Q: The target is a WXG100 family type VII secretion target from Campylobacterales: MAMVHNNPDSMERFANDLRRFIDEIQNALNSLNGAYVALGEDWQDNKRVEFDENMIGISHSISRFSNYADESIHYILRKATELRQYQGS

The starting binder is a nanobody, numbered sequentially along its chain: EVQLVESGGGLVQPGGSLTLSCAASGSTSSIYAMAWYRQAPGKKRELVAEITSGGSTEYMDSVKGRFTISRDNAKNSVYLQMNSLRAEDTAVYYCAAFVPITILQFTEHWGQGTLVTVSS

In silico complex, binder last:
Amino acid sequence: MAMVHNNPDSMERFANDLRRFIDEIQNALNSLNGAYVALGEDWQDNKRVEFDENMIGISHSISRFSNYADESIHYILRKATELRQYQGS
Amino acid sequence: EVQLVESGGGLVQPGGSLTLSCAASGSTSSIYAMAWYRQAPGKKRELVAEITSGGSTEYMDSVKGRFTISRDNAKNSVYLQMNSLRAEDTAVYYCAAFVPITILQFTEHWGQGTLVTVSS
């Protein structure tokens, strides 16, 4: 038997934690967006333009991370299910 | 509103080449990034290649060195040059556009897909 030990309960807990983390990021983005909308035209200079450009790129990167994390969650949960079935047989 | 139309799919032998095209229309000045995804039967849709409006590109590992994404901003079009095609590249290829609503909220727009079949 290989020295590697996989614990499906721990894997599932981490996948659930990762799902919660992604949800928290989305909630934080929604809140910041609300504040950004409320700011409206109250900040207007070249730094506002630079801020907007950088934040668009950051938001795109967060979307890519969320996709990767979602794929990882699905993999971890499938693997945990496979491990439980293998152990239970 | 952004609309995407893919073309260029078809049947090709292993080792062959194809060029996919995706033409964007509508509110195209708002597009931050355009990408190609693919989906083989029974598999999840996966990102193949992406290019941002600033010209930055990203590729999935299995296509690096074989596929090239490029963008013609004047024509609002993105291209995927696929060389050294393998059977595993068989899939429906989808064009997508990543469009900001606000600096913190985005939508993705999708084309209808174009089928690429790599078979002897």

A: All structures and outcomes here are computed predictions, with no experimental confirmation.

Q: L104, in the binder's CDR3 loop, rests against target L32 and N33. Is there any binding benefit from L104→K?

A: None, it's a predicted liability. The variant has no reliable pose, but a charge probably sits badly beside the target's nonpolar L32.

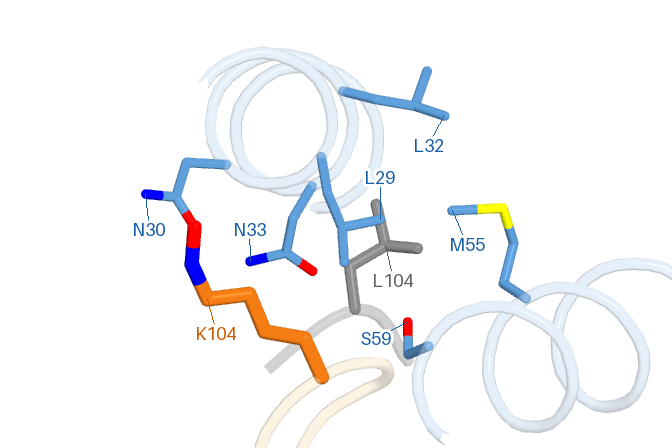
L104→K, with the old side chain in gray, the new one in orange, and target residues including L32 and N33 in blue. Dashes in these pictures mark polar contacts in a single prediction; the text goes by what most predictions agree on, which may be fewer bonds.

Q: The binder's neighboring Q105 lies against target N33. Does Q105→L improve binding, or is it a liability?

A: Neither, it's predicted to be about neutral, so Q105 stays. Leucine only grazes target N30 and N33, polar residues that probably offer it little.

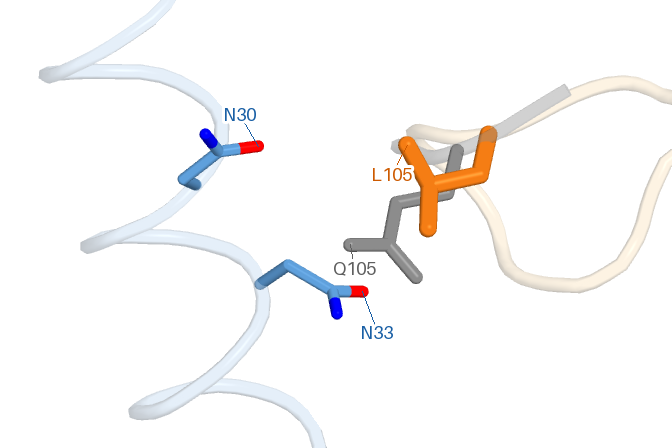
Q105→L beside target N30 and N33.

Q: CDR3's F106 contacts target I56 and S59. Before I order F106→H, does it hurt binding?

A: No, it's predicted to help, and H106 carries forward. Histidine just brushes target S63, and two hydrogen bonds disappear: binder framework Y37 to target R64, and binder I103's backbone to target S59. These contacts don't explain the gain.

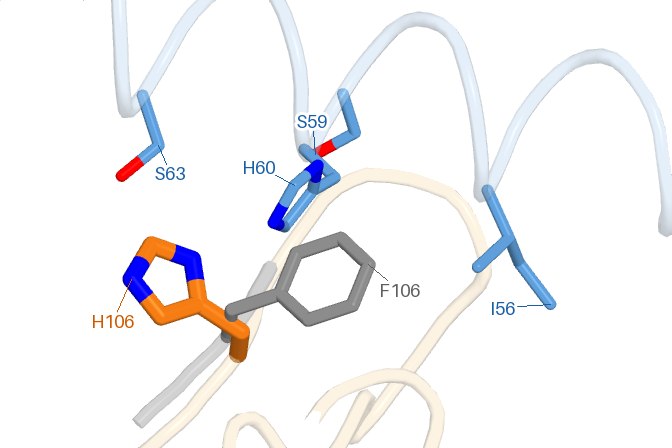
F106→H with target I56, S59, H60 and S63.

Q: With H106 in place, binder L104 still touches target L32 and N33. Would L104→K now bind any differently from the best design so far?

A: Yes, far more weakly in the prediction, and without a dependable pose. The likely cost is again a charge stripped of water against a nonpolar surface.

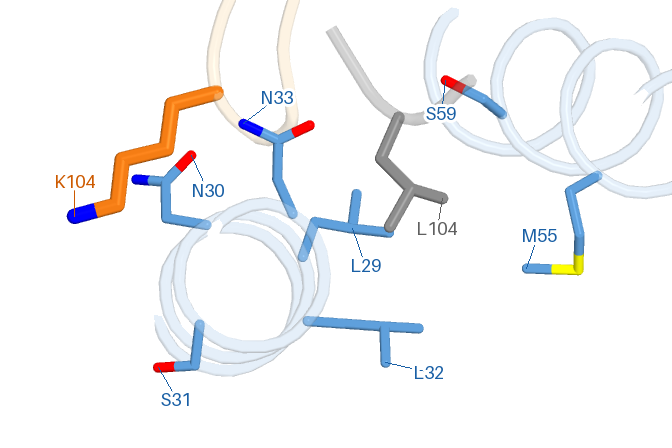
L104→K laid onto the earlier design's pose, near target L29, L32, N33 and M55.

Q: What happens to affinity when L104→Q puts an uncharged side chain at that same contact?

A: Predicted affinity falls sharply. The new contacts are uncertain, but glutamine is polar, which suggests the problem goes beyond charge.

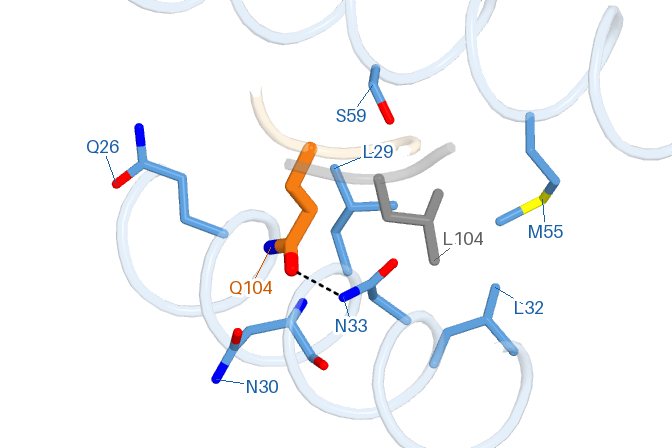
L104→Q near target L29, L32, N33 and M55.

Q: How does L104→G, which removes the side chain touching target L32 and N33, alter the interaction?

A: The modelled interaction is greatly diminished, with no clear placement. Glycine adds no polar group, so lost hydrophobic packing is a plausible common cause, though it may also loosen the loop. L104 stays.

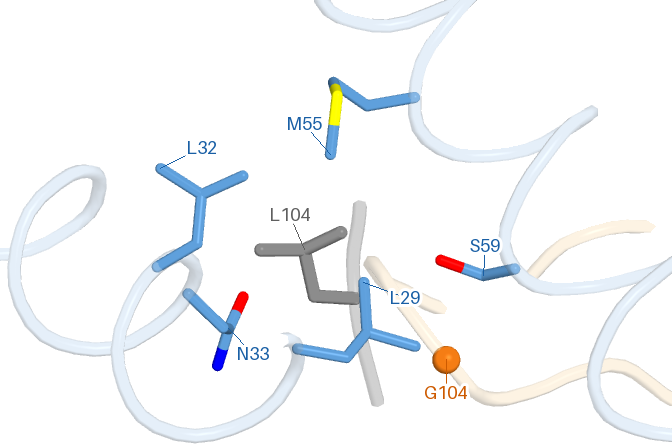
L104→G near target L32, N33 and M55.

Q: CDR1's A33 grazes target H60, and CDR3's P100 leans on target I56. Any binding benefit from A33→V + P100→I?

A: None, the pair is a large predicted liability and leaves the pose unresolved. Added bulk may crowd the target helix, or the loop may miss proline's rigidity, but neither swap can be blamed individually.

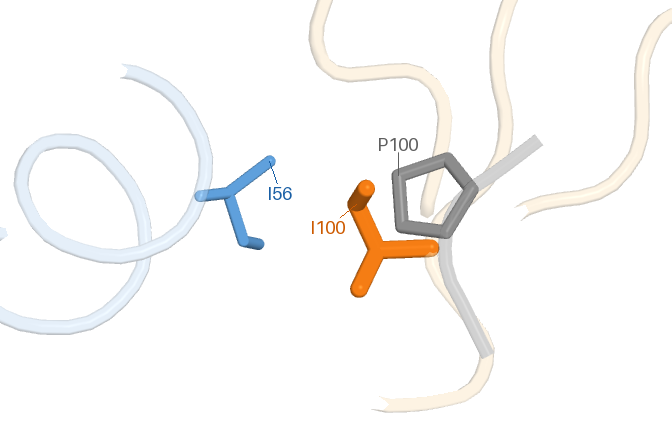
P100→I beside target I56.

Q: CDR3's I103 nestles among target Y36, F51, D52, M55 and I56. Does I103→F improve binding, or is it a liability?

A: It's predicted to be a severe liability. No trustworthy pose emerges, but phenylalanine is also hydrophobic, so size or shape is the likelier problem.

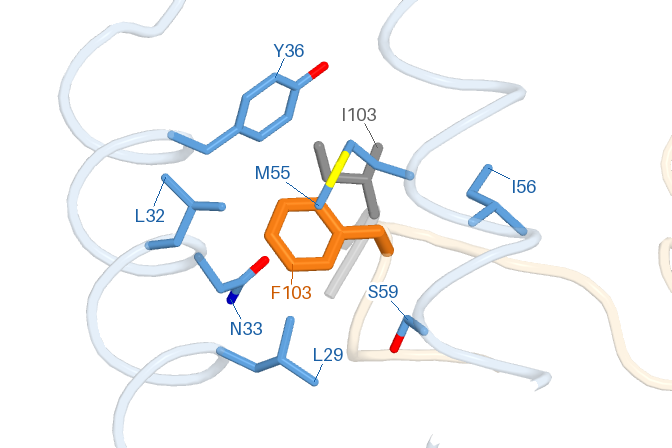
I103→F among target Y36, M55, I56 and S59.

Q: CDR3's T102 touches target N33 and hydrogen-bonds to it. Before T102→W goes on the order sheet, does it hurt binding?

A: Yes, predicted binding suffers, and the new contacts can't be assigned. Tryptophan removes threonine's hydroxyl and adds considerable bulk, and either could be responsible.

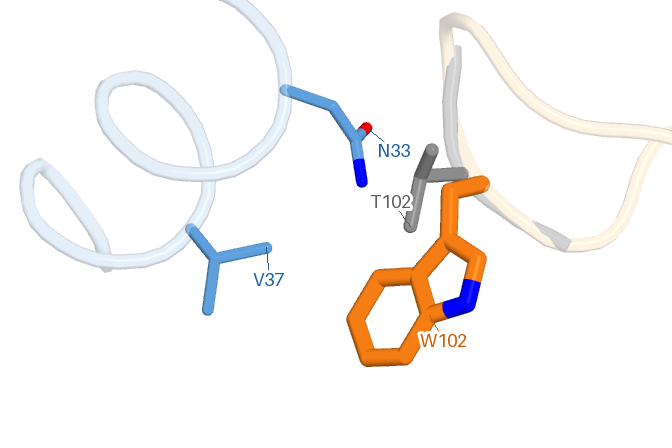
T102→W beside target N33 and V37.

Q: Binder I103 sits among target Y36, F51, D52, M55 and I56, while binder Q105 now both touches and hydrogen-bonds to target N33. Would I103→P + Q105→R bind any differently?

A: Yes, more strongly by prediction, and both swaps carry forward. Proline contacts target Y36, D52 and I56, with a hydrogen bond between its backbone and that of I56. Arginine touches target N33 without the hydrogen bond. Binder T102 and L104 now reach target Y36, and L104 also meets target M55. Proline may shape the loop for a closer fit, but the two swaps' effects can't be separated.

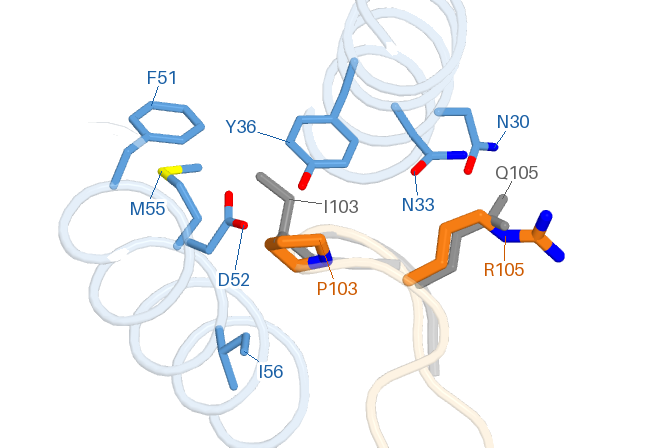
I103→P + Q105→R with target N33, Y36, D52, M55 and I56.

Q: Binder L104 now touches target L32, N33, Y36 and M55, and binder R105 touches target N33. What happens to affinity with L104→N + R105→Q?

A: Computed affinity drops steeply, and the binder's position is uncertain. A polar asparagine at 104 would fit the earlier losses there, although undoing R105 may contribute.

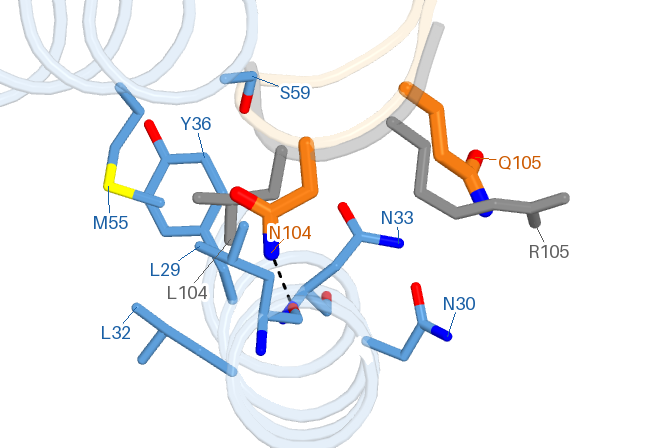
L104→N + R105→Q with target L32, N33, Y36 and M55.

Q: Starting from those same leucine contacts, how does L104→F alter the interaction?

A: The predicted interaction is enhanced, making this the best design so far. Phenylalanine keeps leucine's partners and adds target F51, so its ring probably fills this largely hydrophobic patch better. Binder P103's backbone hydrogen bond moves from target I56 to S59, and binder E50 loses its packing against target H60.

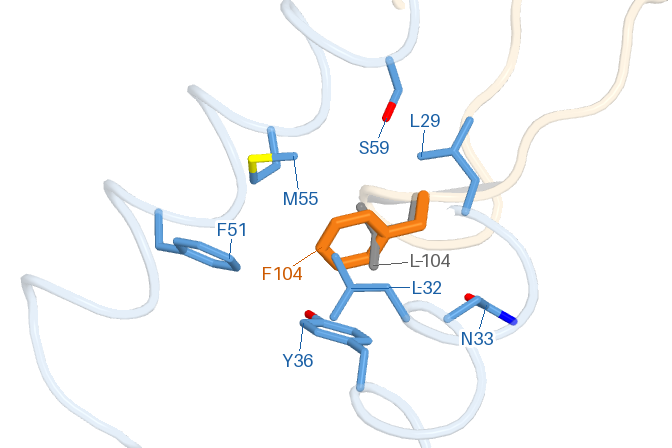
L104→F among target L32, N33, Y36, F51 and M55.

Q: Besides that bond to target S59, binder P103 now touches target Y36, D52 and M55. Any binding benefit from P103→D?

A: None, it's a major predicted liability. Aspartate still meets target D52 and M55, but neither it nor binder T102 rests on target Y36. Its negative charge lies close to that of D52, so repulsion is a likely cause.

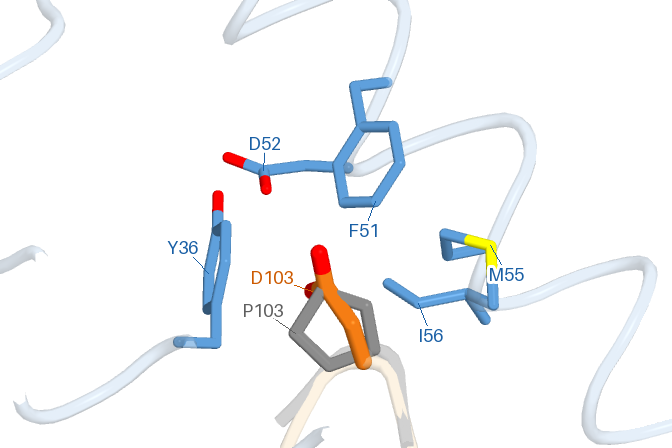
P103→D with target Y36, D52 and M55.

Q: CDR3's F98 lies against target H60 and S63. Does F98→E improve binding, or is it a liability?

A: Neither, predicted binding is about the same, so F98 stays. Glutamate touches and hydrogen-bonds to target H60 but leaves S63. Binder H106 gains contact with target I56, S59 and H60, while binder R105 loses target N33. These changes may roughly cancel.

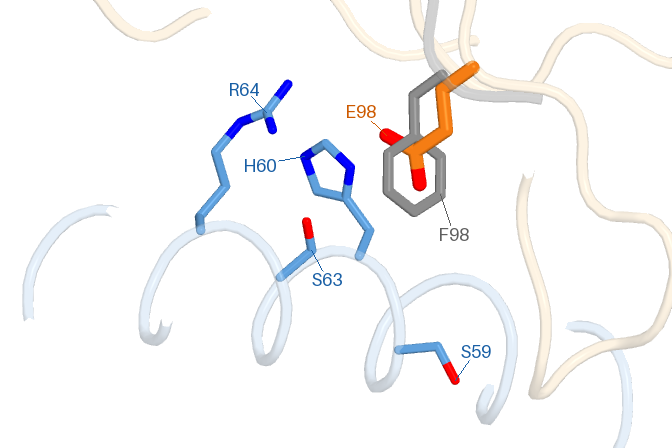
F98→E with target S59, H60, S63 and R64.

Q: CDR2's S53 has no consistent contact with the target. Before I order S53→K, does it hurt binding?

A: No, it's expected to be essentially neutral, and S53 stays. Lysine finds no lasting partner either, which probably explains the indifference.

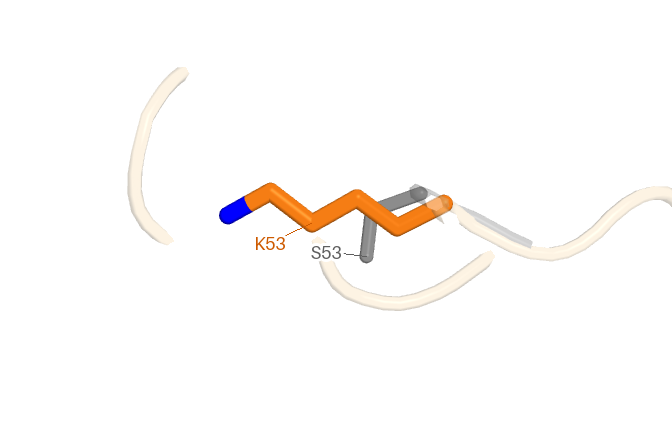
S53→K, with no target residue close enough to draw.

Q: Binder P103 still contacts target Y36, D52 and M55, with its backbone bonded to target S59. Would P103→H bind any differently from the best design so far?

A: Yes, it's predicted to bind far more weakly, with no convincing pose. As with phenylalanine here, an aromatic ring may be too bulky.

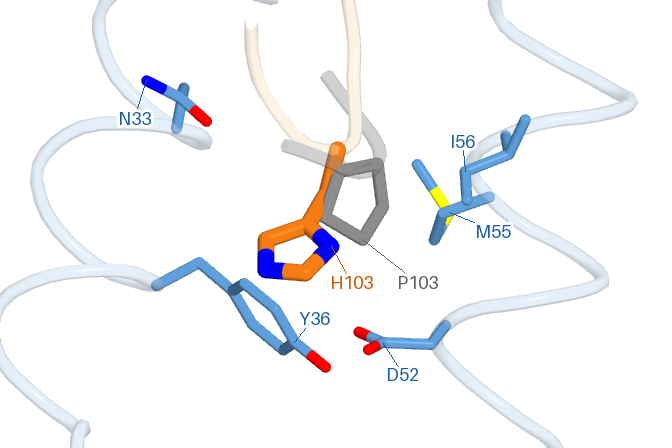
P103→H with target Y36, D52, M55 and I56.

Q: Which design comes out best overall?

A: The one carrying I103→P + L104→F + Q105→R + F106→H. Its predicted binding is far better than the starting design's, with moderate confidence in the modelled interface.

Its sequence is: EVQLVESGGGLVQPGGSLTLSCAASGSTSSIYAMAWYRQAPGKKRELVAEITSGGSTEYMDSVKGRFTISRDNAKNSVYLQMNSLRAEDTAVYYCAAFVPITPFRHTEHWGQGTLVTVSS

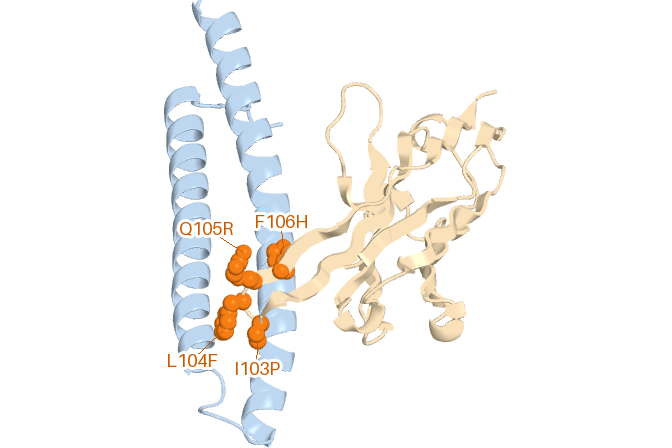
The final complex, with the target in pale blue, the binder in pale orange, and side chains that differ from the start as orange spheres.

Q: What does this target want from a binder?

A: The predictions favor a CDR3 that fits closely against the target's helices. Binder position 104 needs a large hydrophobic side chain, with phenylalanine the best tried, against target L32, N33, Y36, F51 and M55. Binder position 103 suits a compact nonpolar residue near target Y36, D52 and M55, with proline favored when paired with arginine at 105. Histidine is preferred to phenylalanine at 106, for unclear reasons.

Around that core, binder T102 hydrogen-bonds to target N33, and binder P100 rests on target I56. Binder position 98 accepts phenylalanine or glutamate beside target H60. Other modelled contacts go untested by swaps: binder Y32 covers target I56, G57 and H60, binder E50 hydrogen-bonds to target H60, and binder E50 and E108 form salt bridges with target R64.

On the binder, the predictions disfavor charged or polar residues and glycine at 104, aromatic rings or negative charge at 103, tryptophan at 102, and the pair A33→V + P100→I.